# Designing a minibinder for an AlpA family phage regulatory protein

The target is an AlpA family phage regulatory protein from Gammaproteobacteria.

Target sequence: MSKQNVTDFPDRLISEKECAQMTGLCRTTRWEMEKQNNFPSKRRVGERKVMWLLSEVLCWMNSLEKTSNEAATNE

Starting binder sequence: SLMSPEIKREMAAYASRFSTRALLNMRRAFRINLRKTRRDHARVVRSGKSRRRARDLAERISAILTTLRLMNRGLRENRRAARAAQ

The predicted pose of the binder on its target:
Amino acid sequence: MSKQNVTDFPDRLISEKECAQMTGLCRTTRWEMEKQNNFPSKRRVGERKVMWLLSEVLCWMNSLEKTSNEAATNE
Amino acid sequence: SLMSPEIKREMAAYASRFSTRALLNMRRAFRINLRKTRRDHARVVRSGKSRRRARDLAERISAILTTLRLMNRGLRENRRAARAAQ
């Protein structure tokens, strides 16, 4: 698994909307996967906003070959 | 709404950094997700119960299609790079 994007590309926090657009996963699916340690943990920013690290979501996407059968689509 | 220009740019910049194997697996996963999301969208549209949910599903379909285009671009770029290395 390559993590070069973490050191070679500026990291930033992404919004829940951006996370959904990037991954194609709905909120319920992301929540279930996070509970099972199969998705990056969300981060609180301020009192009401949840966000994700871009690098962590990209790393998760790059690792999909390990879990890419039918599990990533949530039947 | 459609995939933001910033996320699209960032994913395009990373497209060639994913291995061919990872890109193929992502493409397969996103194709499965697309099929399921289209099925859900058709069901919601047919029911007529929520225009907002139908719109959200349509936007998700559009984002999945954009992601698939970026994965295919990454695959082409990896193939080109492999030829240049030979």
């Amino acid at each position: 698994m390559s993590k070069q994007n973490v050191t070679d590309f500026p990291d930033r926090l992404i919004s829940e909307k951006e996370c959904a657009q990037m991954t194609g996963l709905c909120r319920t699916t992301r929540w279930e996967m996070e509970k099972q340690n199969n998705f990056p943990s969300k981060r609180r920013v301020g009192e009401r906003k949840v966000m994700w690290l871009l690098s962590e979501v990209l790393c998760w996407m790059n690792s999909l070959e390990k879990t890419s059968n039918e599990a990533a689509t949530n039947e | 709404s459609l995939m933001s220009p910033e996320i699209k740019r960032e994913m395009a910049a990373y497209a060639s950094r994913f291995s061919t194997r990872a890109l193929l697996n992502m493409r397969r996963a996103f194709r499965i997700n697309l099929r399921k999301t289209r099925r859900d969208h058709a069901r919601v549209v047919r029911s007529g119960k929520s225009r907002r949910r139908a719109r959200d599903l349509a936007e998700r379909i559009s984002a999945i299609l954009t992601t698939l285009r970026l994965m295919n671009r990454g695959l082409r770029e990896n193939r080109r790079a492999a030829r240049a290395a030979q």

All structures and changes in binding described here are a computer model's predictions, not measurements.

## The binder's helices and loops

Design 1 applies E10K and A29I to the starting binder, the current lead, and is predicted to diminish binding. The first edit reverses a charge in helix 1, and the second puts a branched hydrophobic side chain in helix 2. Neither version can be placed reliably on the target, so contacts cannot explain the difference.

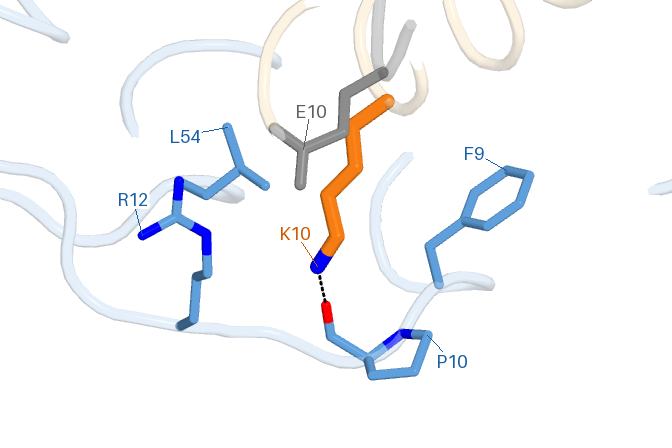
Binder edit E10K, with the old side chain in gray, the new one in orange, and target F9, P10, R12 and L54 in blue. Each close-up shows one of several predicted models, with close polar atoms joined by dashes; the text goes by what most predictions agree on, which may be fewer bonds.

Design 2, with S1K and F18Q, is a poorer predicted binder than the current lead. Both edits fall in binder loops, adding a positive side chain at the N terminus and replacing an aromatic ring with a polar amide. Their partners on the target, if any, are uncertain.

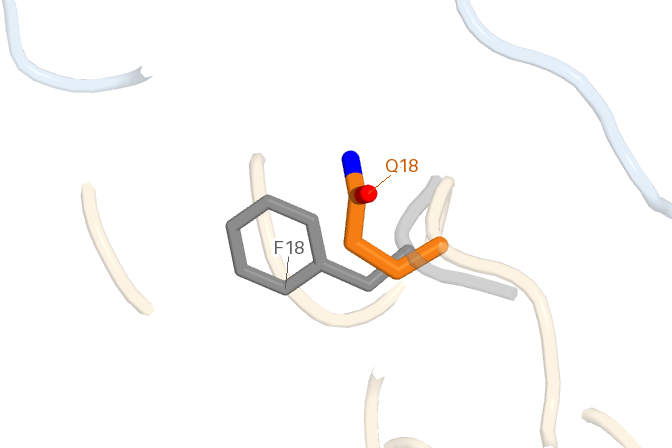
Binder edit F18Q, with the old binder laid onto the new pose and no target residue near enough to draw.

Design 3 combines L2Y and K36Y, a pair predicted to be deleterious. Tyrosine replaces an aliphatic side chain in the binder's opening loop and a positive one in helix 2. It can offer both a packing surface and a hydrogen bond, but no dependable pose shows either in use.

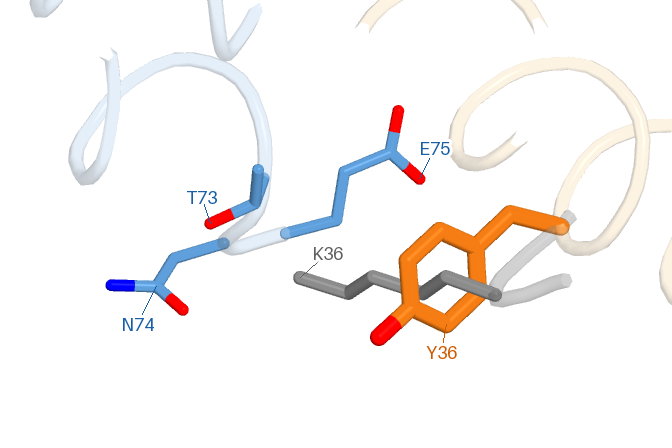
Binder edit K36Y beside target T73, N74 and E75.

In design 4, N25Q and M26A are predicted to diminish binding. These neighbors in binder helix 2 change in opposite directions: the amide grows by one carbon, while the long methionine shrinks to a methyl group. The docking is unresolved, and neither edit can be blamed alone.

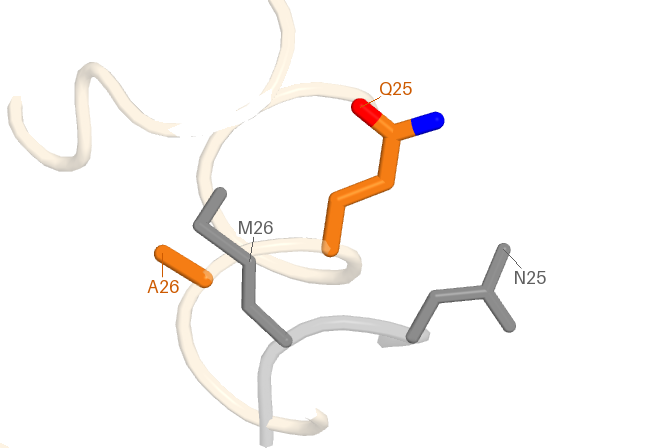
Binder edits M26A and N25Q, with the old binder overlaid on the new pose and no target residue within drawing range.

Design 5 pairs N25Q with F30R and is a poorer predicted binder than the current lead. Binder helix 2 trades an aromatic ring for a flexible, charged side chain. Losing hydrophobic surface may be costly, although there are no trustworthy contacts to support that inference.

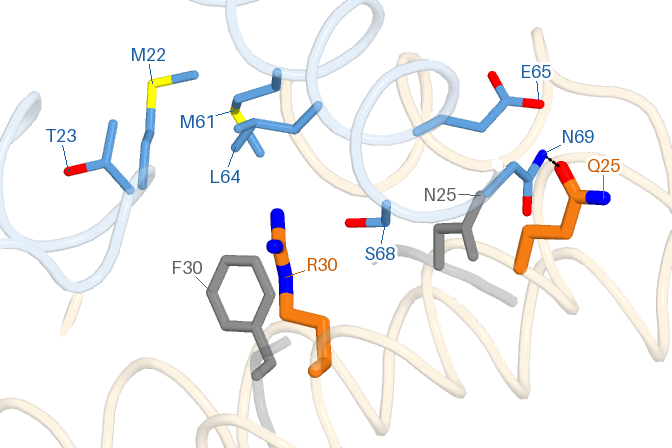
Binder edits F30R and N25Q, with target residues including M22, T23, M61, L64 and E65.

Design 6 makes M26A and T66N, which together are predicted to be deleterious. The binder loses nonpolar bulk in helix 2 and swaps a hydroxyl-bearing side chain for an amide in helix 3. How it meets the target is unclear, so the cause stays open.

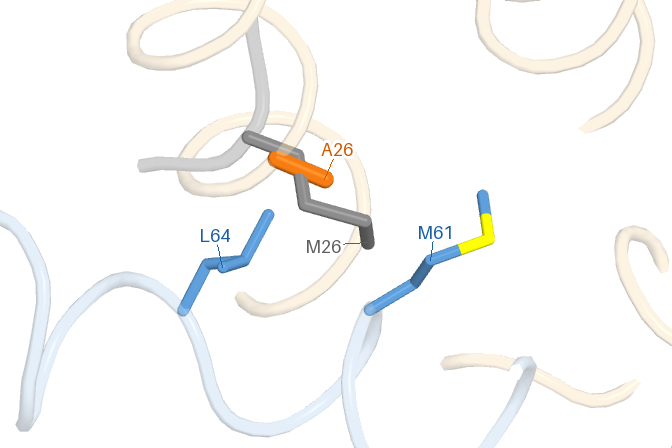
Binder edit M26A near target M61 and L64.

With Y14F and R21H, design 7 is predicted to diminish binding. Binder helix 1 keeps an aromatic ring but loses its hydroxyl, and helix 2 exchanges arginine for the shorter, mostly uncharged histidine. The modelled placement is too uncertain to say whether either lost group touches the target.

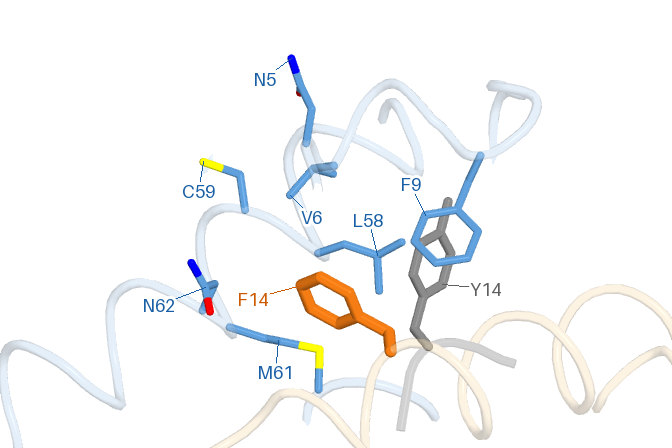
Binder edit Y14F, with target residues including F9, L58, M61 and N62.

Design 8 carries I7T and R60Y and is a poorer predicted binder. Threonine makes a position in binder helix 1 smaller and more polar, while tyrosine removes a positive charge from helix 3. No reliable interface ties the result to either edit.

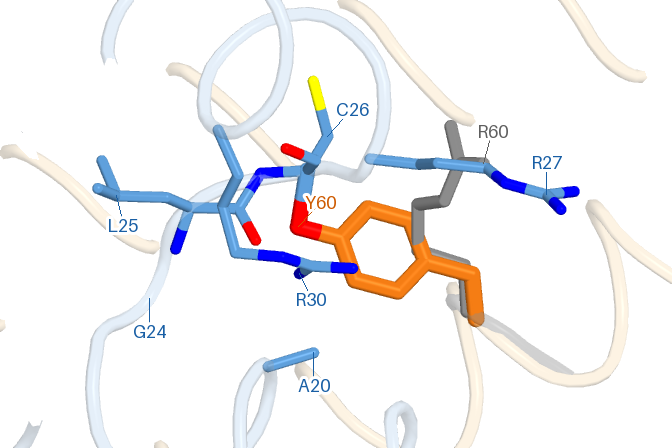
Binder edit R60Y near target A20, G24, L25, C26, R27 and R30, with the old binder superimposed on the new pose.

The edits in design 9, R21E and M26R, are predicted to be deleterious. Both alter the charge pattern of binder helix 2, reversing one charge and introducing another at a hydrophobic position. Without a settled pose, electrostatic effects cannot be separated from packing effects.

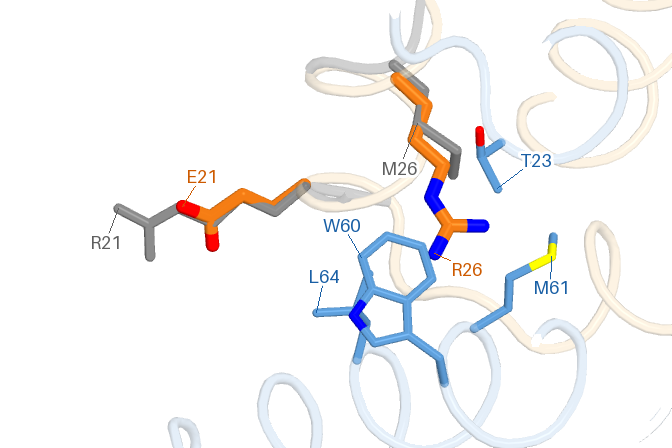
Binder edits M26R and R21E near target T23, W60, M61 and L64, with the old binder laid onto the new pose.

Design 10 introduces M26K and K36N and is a poorer predicted binder than the current lead. In effect, a positive charge moves along binder helix 2 at the expense of a methionine. Net charge stays the same, which suggests that local chemistry matters, though the contacts are unknown.

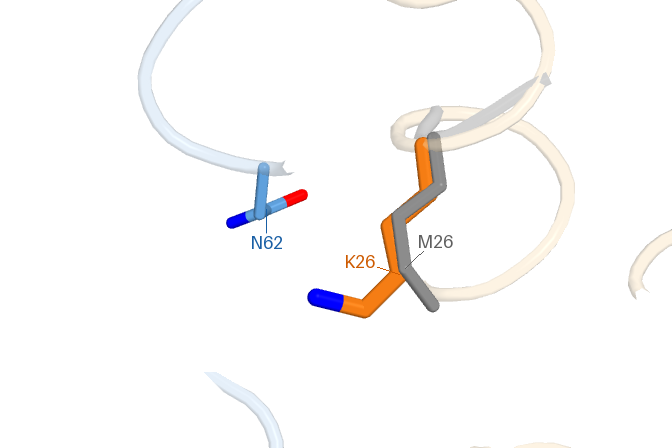
Binder edit M26K beside target N62, with the old binder overlaid on the new pose.

## The nonpolar and aromatic side chains of binder helix 1

In design 11, M11V and Y14H are predicted to diminish binding. Valine is shorter than methionine and less favorable in a helix, and histidine has a smaller, more polar ring than tyrosine. Binder helix 1 may therefore offer less packing surface, but the docking is too doubtful to confirm this. The starting binder remains the current lead, with none of the edits so far retained.

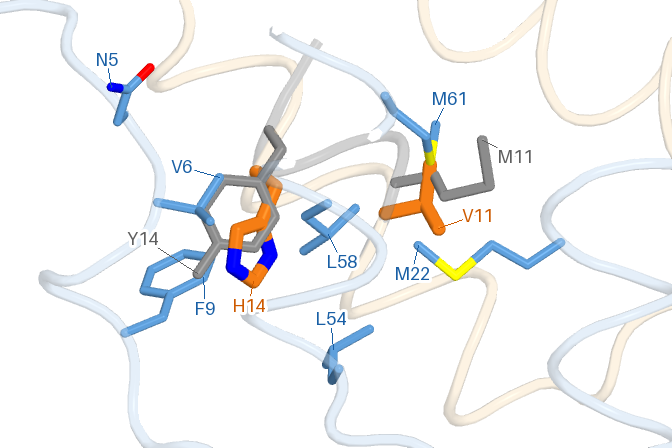
Binder edits Y14H and M11V, with target residues including F9, M22, L54, L58 and M61.

Design 12 combines I7L and A15F, a pair predicted to boost binding greatly. Whereas the starting binder has no dependable placement, this design has a defined interface. Binder L7 rests against target E18 and M22, and binder F15 lies against target M61.

Leucine is the same size as isoleucine but branches farther from the backbone, which generally suits a helix and may fit better against methionine and the carbon stem of glutamate. Phenylalanine reaches much farther than alanine, and aromatic rings pair well with methionine's polarizable sulfur. Helix 1 plausibly gains a hydrophobic anchor, although the share due to each edit is unknown. Both are carried forward as design 12 becomes the current lead.

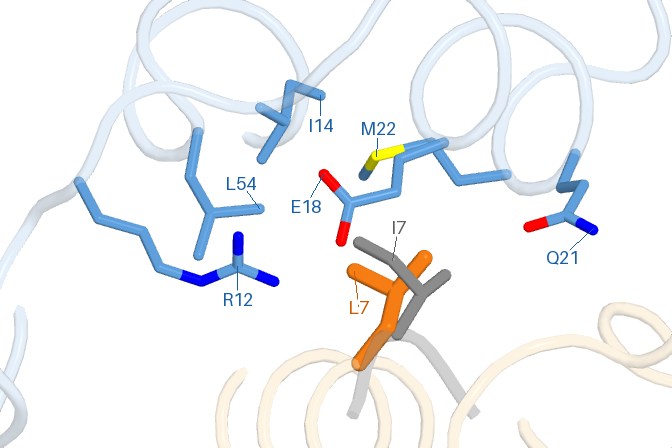
Binder edit I7L among target R12, I14, E18, Q21, M22 and L54.

## The target surface around M61 and M22

Design 13 adds F18M and M71F and is a better predicted binder than the current lead. In the loop after binder helix 1, methionine keeps the packing against target N62 that phenylalanine provides. In binder helix 3, M71 only grazes target M61, whereas F71 packs against it. Elsewhere, binder R53 gains contact with target E75.

Fuller aromatic packing around target M61 is a reasonable explanation, but the more flexible loop side chain or the distant contact could also contribute. Design 13 takes over as the current lead, keeping both edits.

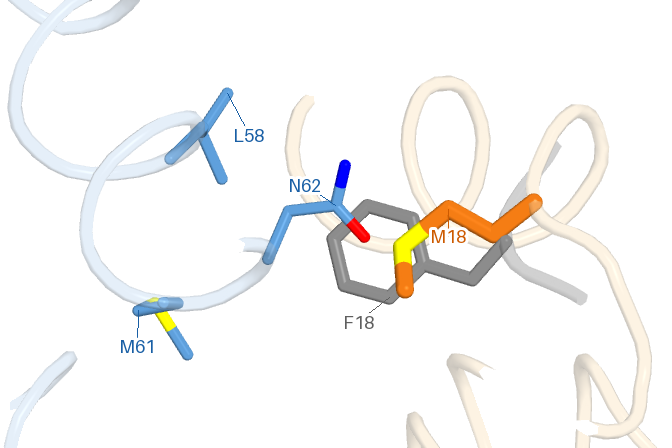
Binder edit F18M beside target L58, M61 and N62.

In design 14, F15Y and D40T are predicted to be deleterious. Binder F15 sits against target M61, but Y15 makes only glancing contact with target L58 and M61. The added hydroxyl may be hard to accommodate on this nonpolar patch, since burying a polar group without a partner is costly.

In binder helix 2, D40 brushes target T73, while T40 has no consistent contact. Binder K36 also loses its packing against target T73. Either site could account for the result, and design 13 remains the current lead.

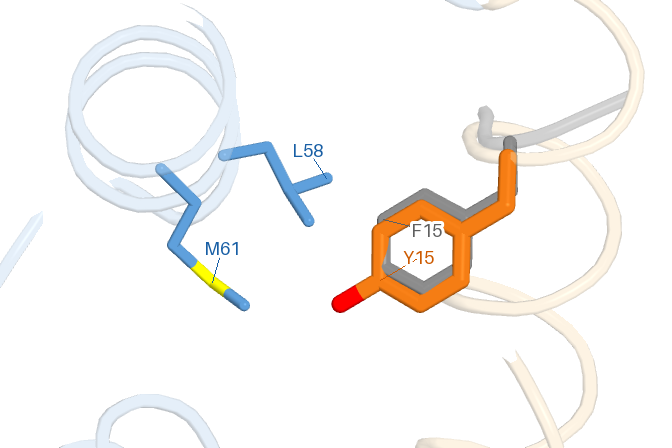
Binder edit F15Y next to target L58 and M61.

Design 15, with T37N and T67L, is a poorer predicted binder than the current lead. Position 37 in binder helix 2 makes no lasting contact with the target in either form. In helix 3, binder T67 forms a hydrogen bond to the backbone of target M22, and L67 replaces this with packing against the same residue. Binder M11 gains contact with target M61, while binder R53 loses target E75.

Leucine's side chain cannot form a hydrogen bond, and the extra packing may fail to make up for that loss. An effect of T37N cannot be excluded. Neither edit is kept.

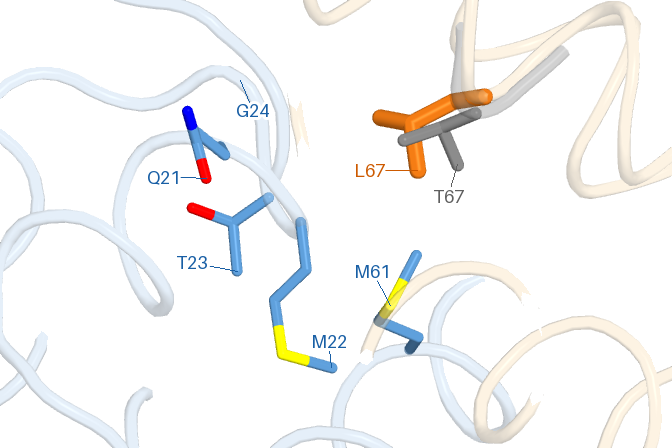
Binder edit T67L with target Q21, M22, T23, G24 and M61.

## Binder helix 2 and target residues 60 to 65

Design 16 makes A22K and M26A, which together are predicted to boost binding. Binder A22 scarcely reaches target N62, whereas K22 lies along it and forms a salt bridge with target E65. Lysine suits this site because its carbon chain can pack while its charged tip meets the carboxylate.

Binder M26 packs against target M61 and N62, but A26 only skims target M61 and L64. Meanwhile binder F30, one helical turn away, gains packing against target W60 and L64, perhaps because the smaller neighbor lets helix 2 settle differently. The salt bridge from binder R17 to target D8 disappears, as does the packing of binder R53 on target E75 and binder F71 on target M61.

M26A also appears in designs 4 and 6, both poorer predicted binders than the start. Its effect may depend on the surrounding sequence, or A22K may outweigh a cost. Both edits are retained.

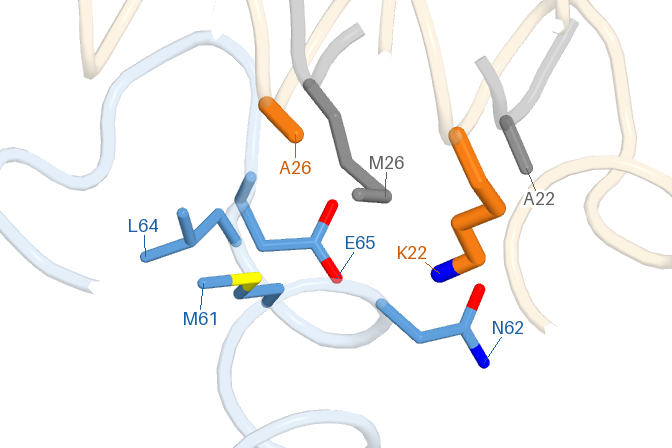
Binder edits M26A and A22K beside target M61, N62, L64 and E65.

## The whole interface

Design 16 is the best overall and a far better predicted binder than the start, with a confidently modelled interface. It carries I7L, A15F, F18M, A22K, M26A and M71F.

Final binder sequence: SLMSPELKREMAAYFSRMSTRKLLNARRAFRINLRKTRRDHARVVRSGKSRRRARDLAERISAILTTLRLFNRGLRENRRAARAAQ

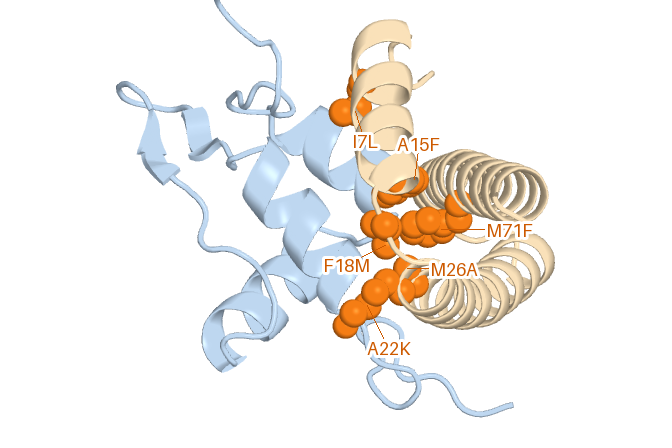
The final complex, with the target in pale blue, the binder in pale orange, and side chains that differ from the start as orange spheres.

The predictions favor a hydrophobic center over target M22 and M61. Binder helix 1 supplies it through leucine at 7, methionine at 11 and phenylalanine at 15. Aromatic rings extend this surface, with binder Y14 against target L58 and N62, and binder F30 against target T23, W60 and L64. Binder M18 adds flexible packing on target N62.

Around that center, the predictions favor matched polar groups. Acidic binder residues at 6 and 10 pair with target R12, and lysine at binder position 22 pairs with target E65. Binder N33 and T67 form hydrogen bonds to the target backbone at G24 and M22, respectively.

The predictions argue against making binder positions 7, 14, 15 or 30 more polar, reversing the charge at 10, placing a positive charge at 26, or replacing the threonine at 67 with a purely hydrophobic side chain. Each caution is an inference from paired edits, and most come from designs whose placement on the target is uncertain.